# Swapping side chains on a nanobody against a SIR2-like protein

A serine, small and polar between a leucine and a cysteine, sits amid a largely helical patch on the target, a SIR2-like domain-containing protein from Bacillota. The binder facing it is a 117-residue nanobody (VHH). Every structure here is computed, and every effect on binding is a prediction rather than a measurement.

Target sequence: MRMTQEIWNKIINSEMLLIGIGTQLSVKEDNEKQIDEVYDTLAKLAKGRNCFVITSNTDQKLLDGRISKFLTAAPKVEGQEKQWEAYMNWLSCSLTHELTILELGEGFADPMVMRWPFEKVLSMHQKATLIRVHPMLYQVPADLNGRGIGVKENCIQFVKEIAEQLSHE

Starting nanobody: QVQLQESGGGLVQAGGSLRLSCKASGIILSVVNVTWYRQAPGKERELVALIMRNGKIKTVDSVKGRFTISRDNVQNTVYLEMNNLKPEDTAVYYCNAWIPRTFDFYWGQGTQVTVSS

In silico complex, binder last:
């Protein structure tokens, strides 16, 4: 289990939570049940909180109604401009609040949606923490010292650990 | 290219007022988010006030009621009106422009504000 008490505390106790769903959580023929469980867990984690969820994926799984369309954005899917504007406004408002960014399974295939923007947010947001979960590409820039946490783990497994934590509420 | 120039800093006695200006070239401030930050000696840079491209304003609690951010679109300038200044407001004040769609950030060089007791 790569979930430490420090990491869990940052996820569950932040004023604002941003979840980035990366390419490793894309729906494929052989993983649909696992991905459904991931989205169910993330919806439960987000419920009742000031939480926004974005994805670089095009499978439209984030848009299936499990999470309010007013709190989701999938900028690579057509017709998402208003959701992306809502995300930008939400993120701008976060500058005066404690923010945790949970990046799940995003690599470098298209880093312009999450990977690089999340690092840029940390450069200007003194109350932000970035938790980057990836089995290989978990490294965070050194200049995020103390506010960037790389987690070397499969992101489906990491979300199962979130589900386990939520079951002990 | 994009340049932000702060001005209006200086030495003032506690209880006094200053007006900082952030004048821009190469970018239109009415279509970006503009933020004032400050950095006191030995401390991290901290947000003070924000005016969003849609005109919405946010100010941190420590300066709420004393500092007012505003924008003059004709002059392409953002202001920080600072009233009832306290020694703890002593810092270098920086203007930042943020283009949300591209996550491009531009900083000014800063202007010193010193509040004597």
């Amino acid at each position: 289990m790569r979930m430490t008490q420090e990491i869990w505390n940052k996820i569950i106790n932040s004023e604002m939570l941003l979840i980035g769903i990366g390419t490793q959580l894309s729906v494929k023929e052989d993983n649909e049940k696992q991905i459904d469980e991931v989205y169910d867990t993330l919806a439960k984690l987000a419920k009742g909180r000031n939480c926004f969820v974005i994805t670089s994926n095009t499978d439209q799984k984030l848009l299936d109604g499990r999470i309010s369309k007013f709190l989701t954005a999938a900028p690579k899917v057509e017709g998402q401009e208003k959701q992306w504007e809502a995300y930008m406004n939400w993120l701008s408002c976060s500058l005066t609040h404690e923010l945790t960014i949970l990046e799940l399974g995003e690599g470098f295939a298209d880093p312009m949606v999450m990977r690089w923007p999340f690092e840029k947010v940390l450069s200007m947001h003194q109350k932000a923490t970035l938790i980057r979960v990836h089995p290989m590409l978990y490294q965070v820039p050194a200049d995020l010292n103390g506010r960037g946490i790389g987690v070397k783990e499969n992101c489906i497994q990491f979300v199962k650990e979130i589900a386990e934590q939520l079951s002990h509420e | 290219q994009v340049q932000l120039q702060e001005s209006g800093g200086g030495l003032v006695q506690a209880g006094g007022s200053l007006r900082l200006s952030c004048k821009a070239s190469g970018i239109i401030l009415s279509v970006v988010n503009v933020t004032w930050y400050r950095q006191a000696p030995g401390k991290e840079r901290e947000l003070v006030a924000l005016i969003m491209r849609n005109g919405k304003i946010k100010t941190v609690d420590s300066v709420k009621g004393r500092f007012t951010i505003s924008r003059d679109n004709v002059q392409n300038t953002v202001y920080l009106e600072m009233n009832n200044l306290k020694p703890e407001d002593t810092a270098v004040y920086y203007c930042n422009a943020w283009i949300p769609r591209t996550f491009d950030f531009y900083w000014g060089q800063g202007t010193q504000v010193t509040v004597s007791s």

Numbering runs sequentially along each chain, not by an antibody scheme. Each design applies one or more swaps to the incumbent, the best nanobody so far, and is compared with it.

## Design 1: Arg53→Thr

Q: The binder's Arg53, in CDR2, only grazes the target's Glu85. Does Arg53→Thr make a weaker binder?

A: Yes, it is predicted to be weaker, so the starting nanobody remains the incumbent. Thr53 cannot be placed with confidence. Losing a positive charge near a glutamate may cost something, but the contacts offer no firm explanation.

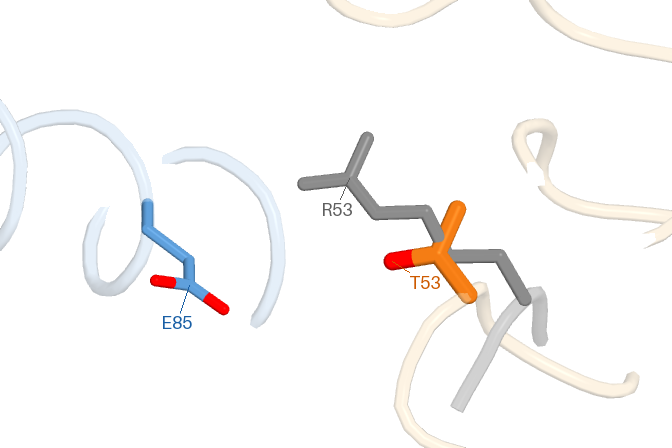
Arg53→Thr beside Glu85, with the old side chain in gray, the new one in orange and the target's residues in blue. Only one of the repeated predictions is pictured each time, with dashes for its possible hydrogen bonds; a bond that most other predictions lack is treated as absent in the text.

## Design 2: Asn33→Thr

Q: Asn33, in CDR1, hydrogen-bonds to the target's Ser92. Does the Asn33→Thr variant hold on more tightly?

A: Seemingly not; its predicted grip stays similar, and the incumbent stands. Threonine's hydroxyl keeps the bond to Ser92. Elsewhere gains and losses may cancel: the binder's Leu50 meets the target's Leu95, its Lys58 leaves the target's Thr96, and a backbone bond to the target's Lys120 shifts from Phe103 to Thr102.

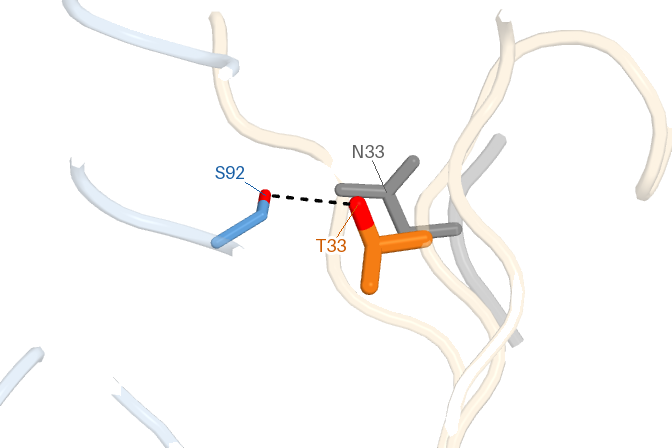
Asn33→Thr with the target's Ser92.

## Design 3: Arg53→Thr and Asn54→Thr

Q: In CDR2, Arg53 brushes the target's Glu85 and Asn54 brushes its Asn89. Would Arg53→Thr with Asn54→Thr be a gain or a loss for binding?

A: A predicted loss, and neither swap is kept. Both threonines merely skim Asn89, while the binder's Met52 loses its packing against Asn89 and its Trp98 parts from the target's Leu95. Since Arg53→Thr alone also sets this incumbent back, it may be enough to account for the result.

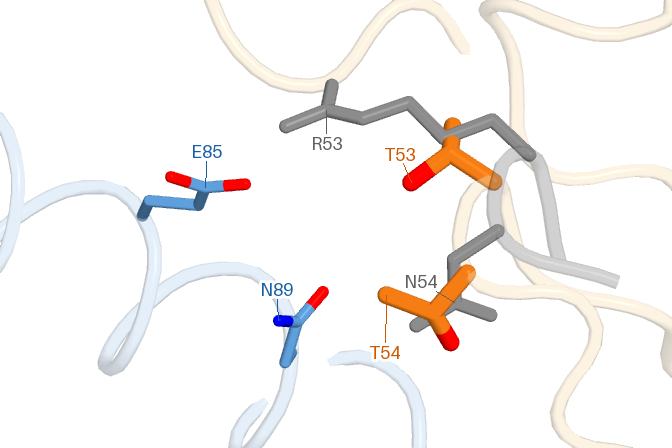
Arg53→Thr and Asn54→Thr with the target's Glu85 and Asn89.

## Design 4: Met52→Ile

Q: Met52, in CDR2, lies across the target's Asn89, Ser92 and Cys93. Might the Met52→Ile variant be expected to bind more poorly?

A: No; binding should be similar, and methionine stays. The shorter, branched isoleucine retains only the Asn89 contact, which suggests that the reach to Ser92 and Cys93 adds little in this setting.

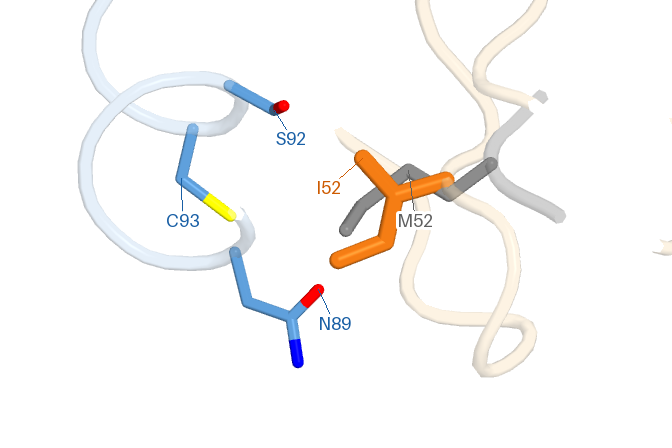
Met52→Ile with the target's Asn89, Ser92 and Cys93.

## Design 5: Lys58→Pro and Pro100→His

Q: Lys58, in CDR2, rests against the target's Cys93 and Thr96, and Pro100, in CDR3, against its Met88. With Lys58→Pro and Pro100→His, would the binder hold the target more firmly?

A: Yes, more firmly in the prediction, and this design becomes the incumbent. Pro58 makes only light contact with Cys93 and Thr96. His100 keeps the Met88 packing and adds a hydrogen bond to the target's Ser92, which proline's side chain cannot form. That bond is a plausible benefit, as is a stiffer backbone at 58, but the swaps arrive together and neither can take the credit.

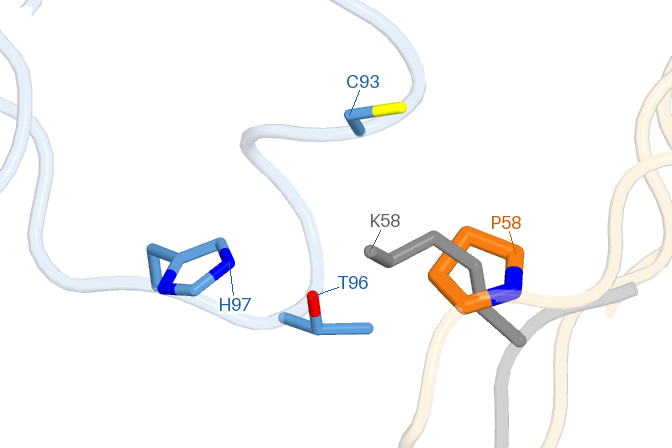
Lys58→Pro with the target's Cys93, Thr96 and His97.

## Design 6: Arg53→Thr

Q: In the new incumbent, the binder's Arg53 forms a salt bridge with the target's Glu85. Is Arg53→Thr likely to strengthen binding here?

A: No, it is predicted to be about neutral, and arginine stays. Thr53 gives up the bridge and just brushes the target's Asn89. The contacts do not explain why the swap costs less here than in the starting nanobody, but evidently a modelled salt bridge can be dispensable.

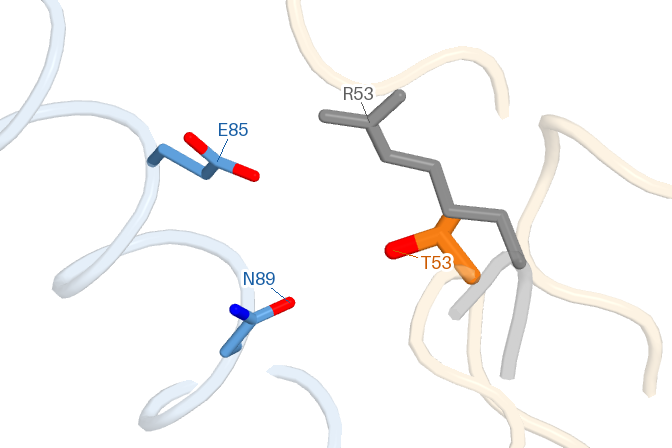
Arg53→Thr with the target's Glu85 and Asn89.

## Design 7: Asn33→Thr

Q: With Pro58 and His100 in place, the binder's Asn33 still hydrogen-bonds to the target's Ser92. Does Asn33→Thr now make a weaker binder?

A: Not weaker; it is predicted to be stronger, and Thr33 joins the incumbent. The bond to Ser92 persists and nothing else visibly changes, so the contacts leave the gain unexplained. Perhaps compact threonine fits better once His100 shares the same serine, which would square with its neutral showing earlier.

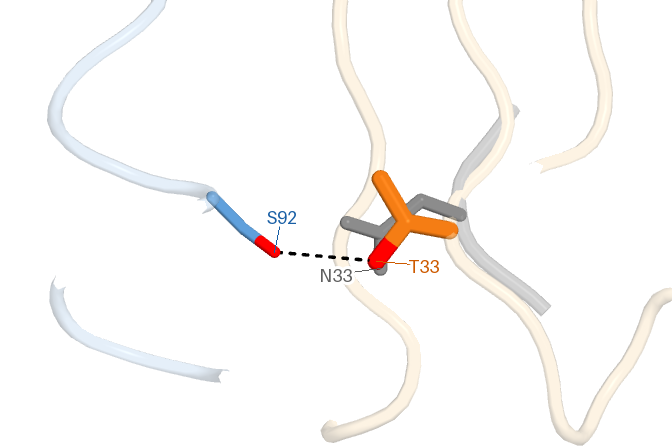
Asn33→Thr with the target's Ser92.

## Design 8: Pro58→Gln and Trp98→Leu

Q: The binder's Pro58 now sits against the target's Thr96, while Trp98, in CDR3, covers its Leu91 and Ser92. Does a variant with Pro58→Gln and Trp98→Leu hold on more tightly?

A: Seemingly not; its predicted grip loosens sharply, and both swaps are dropped. Gln58 contacts Cys93 and Thr96 and hydrogen-bonds to the latter. Leu98 leaves Leu91 and Ser92 for the target's Met88, and the binder's His100 gains bonds to the target's Trp84 and Glu85. Leucine probably cannot fill the space of a broad indole ring, although this pair alone cannot assign the blame.

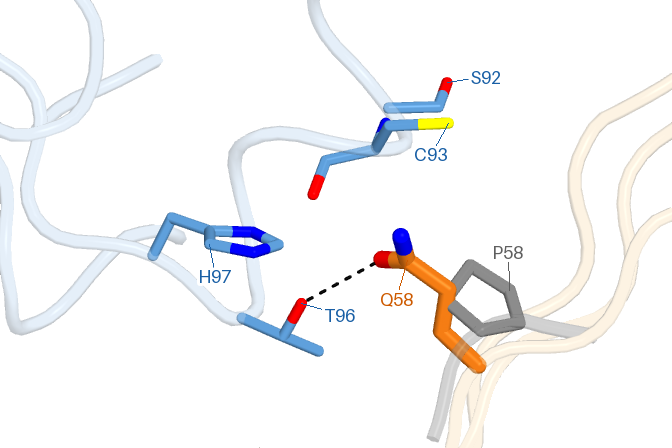
Pro58→Gln with the target's Ser92, Cys93, Thr96 and His97.

## Design 9: Pro58→Gln

Q: The binder's Pro58 leans on the target's Thr96. Would Pro58→Gln by itself be a gain or a loss for binding?

A: A computed loss, so proline stays. Gln58 again touches Cys93 and hydrogen-bonds to Thr96, and the binder's Lys56 also reaches Cys93. Added contacts thus need not help; proline's rigidity may be worth more. The setback is smaller than in design 8, which implicates Trp98→Leu in the extra damage there.

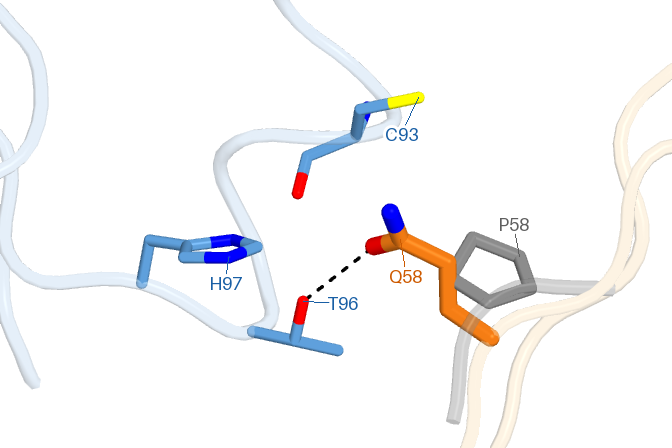
Pro58→Gln with the target's Cys93, Thr96 and His97.

## Design 10: Val31→Thr

Q: Val31, in CDR1, has no lasting contact with the target. Might the Val31→Thr variant be expected to bind more poorly?

A: No; binding should be similar, and the incumbent is unchanged. Threonine, close to valine in shape, also stays clear of the target. A backbone hydrogen bond from the binder's framework Arg45 to the target's Gln126 disappears at no evident cost.

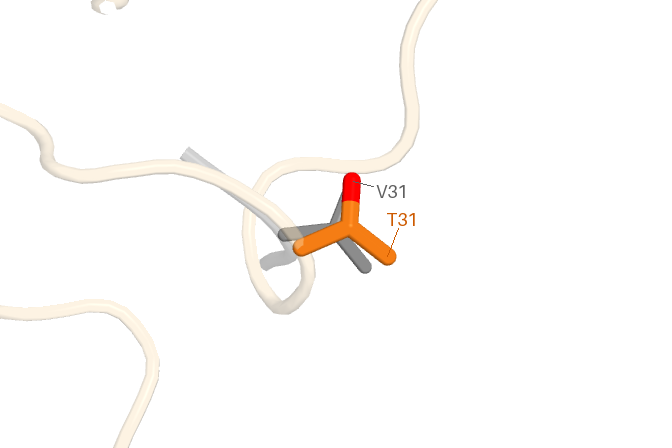
Val31→Thr, with no target residue near enough to be drawn.

## Design 11: Asn54→Thr

Q: The binder's Asn54 lightly touches the target's Asn89. With Asn54→Thr alone, would it hold the target more firmly?

A: No, about as firmly as before in the prediction, so asparagine stays. Thr54 is just as marginal to Asn89, and the binder's Phe103 picks up packing against the target's Lys120. Either small polar residue seems acceptable at this edge of the interface.

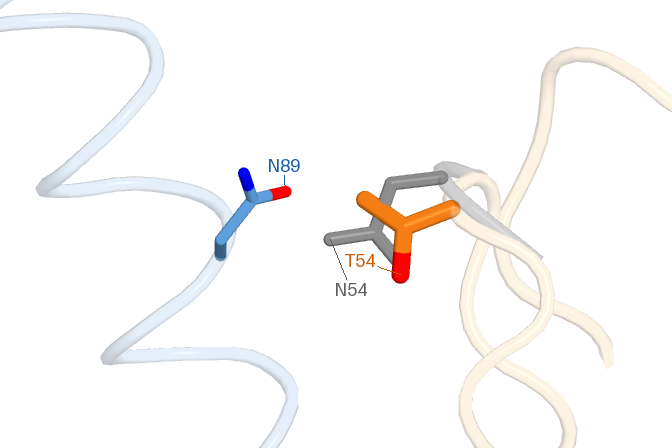
Asn54→Thr with the target's Asn89.

## Design 12: Met52→Val and His100→Ile

Q: The binder's Met52 spans the target's Asn89, Ser92 and Cys93, while its His100 touches Met88 and bonds to Ser92. Is Met52→Val with His100→Ile likely to strengthen binding?

A: No, the pair is predicted to weaken it and is not kept. Val52 falls short of Cys93, and Ile100 keeps Met88 but cannot hydrogen-bond to Ser92. Despite some new packing elsewhere, the binder's Tyr37 loses its bond to the backbone of the target's Met124, and Phe103 its backbone bond to Lys120. The earlier tolerance of Ile52 makes His100→Ile the likelier cause, but neither swap is tested alone.

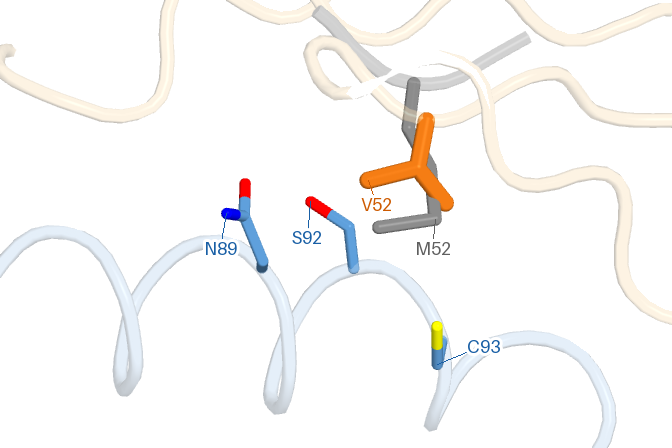
Met52→Val with the target's Asn89, Ser92 and Cys93.

## Design 13: Leu50→Asn

Q: Leu50, in CDR2, nestles against the target's Leu95. Does Leu50→Asn make a weaker binder?

A: Yes, a far weaker one by prediction, and leucine stays. Asn50 only skims the target's Ser92, Leu95 and Thr96. The likely reason is that a snug nonpolar contact gives way to an amide with no hydrogen-bond partner on the target.

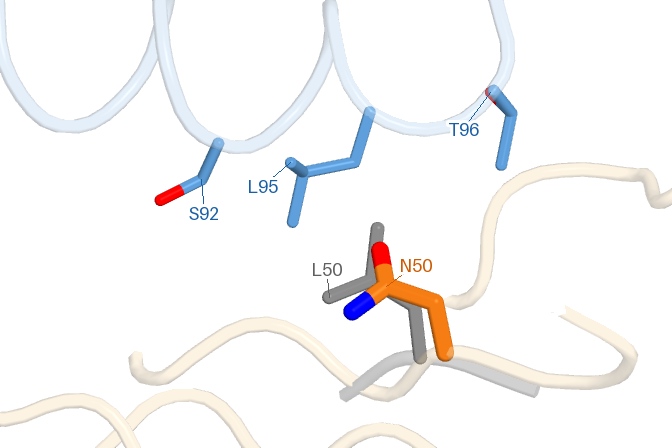
Leu50→Asn with the target's Ser92, Leu95 and Thr96.

## Design 14: Thr35→Phe

Q: Thr35, in CDR1, is in faint contact with the target's Leu95 and Met124. Does the Thr35→Phe variant hold on more tightly?

A: Seemingly not; its modelled grip loosens greatly, and threonine stays. Phe35 does press against Leu95, but the binder's Leu50 loses that contact and its Thr33 loses the bond to the target's Ser92. The ring probably crowds its neighbours out of position.

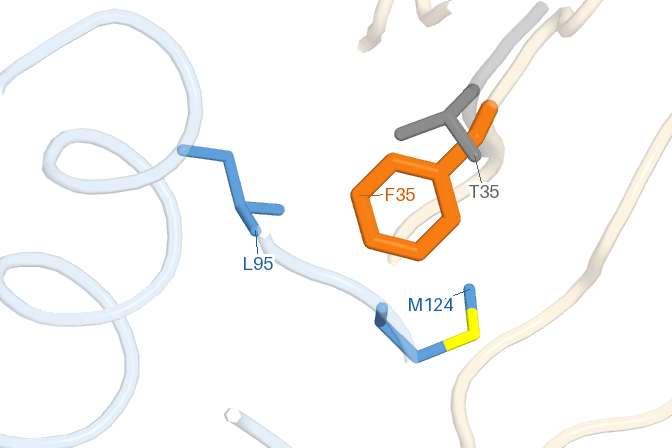
Thr35→Phe with the target's Leu95 and Met124.

## Design 15: Phe103→Val and Phe105→Tyr

Q: In CDR3, Phe103 fits against the target's Met88, Leu91 and Pro117 and makes a backbone hydrogen bond to its Lys120. Phe105 lies along Lys120 and Met124. Would Phe103→Val with Phe105→Tyr be a gain or a loss for binding?

A: A large predicted loss, and the incumbent stands. Val103 keeps Met88 and Pro117 but loses Leu91 and the backbone bond. Tyr105 preserves its packing and adds a hydrogen bond to the target's Ser123. An underfilled hydrophobic patch at 103 is the natural inference, though the tyrosine cannot be cleared.

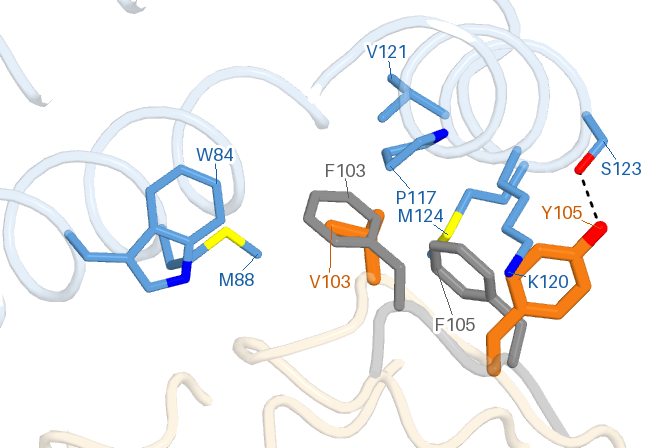
Phe103→Val and Phe105→Tyr with target residues including Met88, Pro117, Lys120, Ser123 and Met124.

## The resulting nanobody

The overall best is design 7, which carries Asn33→Thr, Lys58→Pro and Pro100→His. It is predicted to bind far better than the starting nanobody, with moderate confidence in the modelled interface.

Final sequence: QVQLQESGGGLVQAGGSLRLSCKASGIILSVVTVTWYRQAPGKERELVALIMRNGKIPTVDSVKGRFTISRDNVQNTVYLEMNNLKPEDTAVYYCNAWIHRTFDFYWGQGTQVTVSS

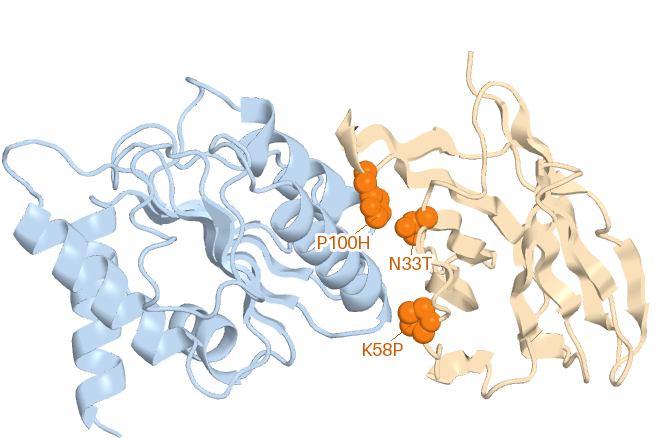
The whole final complex, with the target in pale blue, the binder in pale orange and the side chains that differ from the start as orange spheres.

## What this target wants from a binder

The predictions favor nonpolar cover for the target's Met88, Leu91, Leu95 and Met124. On the binder, that means leucine at 50 and, on evidence from paired swaps, large aromatics at 98 and 103. Tyr37, Leu47 and Phe105 add to this surface, though none is tested alone.

Around the target's Ser92, they favor hydrogen-bonding side chains: threonine at 33 and probably histidine at 100, together with proline at 58. Position 52 accepts methionine or isoleucine, and 31 and 54 tolerate threonine. The binder's Arg53 and Asp104 form salt bridges with the target's Glu85 and Lys120, but the first looks optional in later designs and the second is untested.

The changes to avoid, by these predictions, are a polar amide at 50, a bulky ring at 35, glutamine in place of Pro58 and, probably, any shrinking of the aromatics at 98 and 103.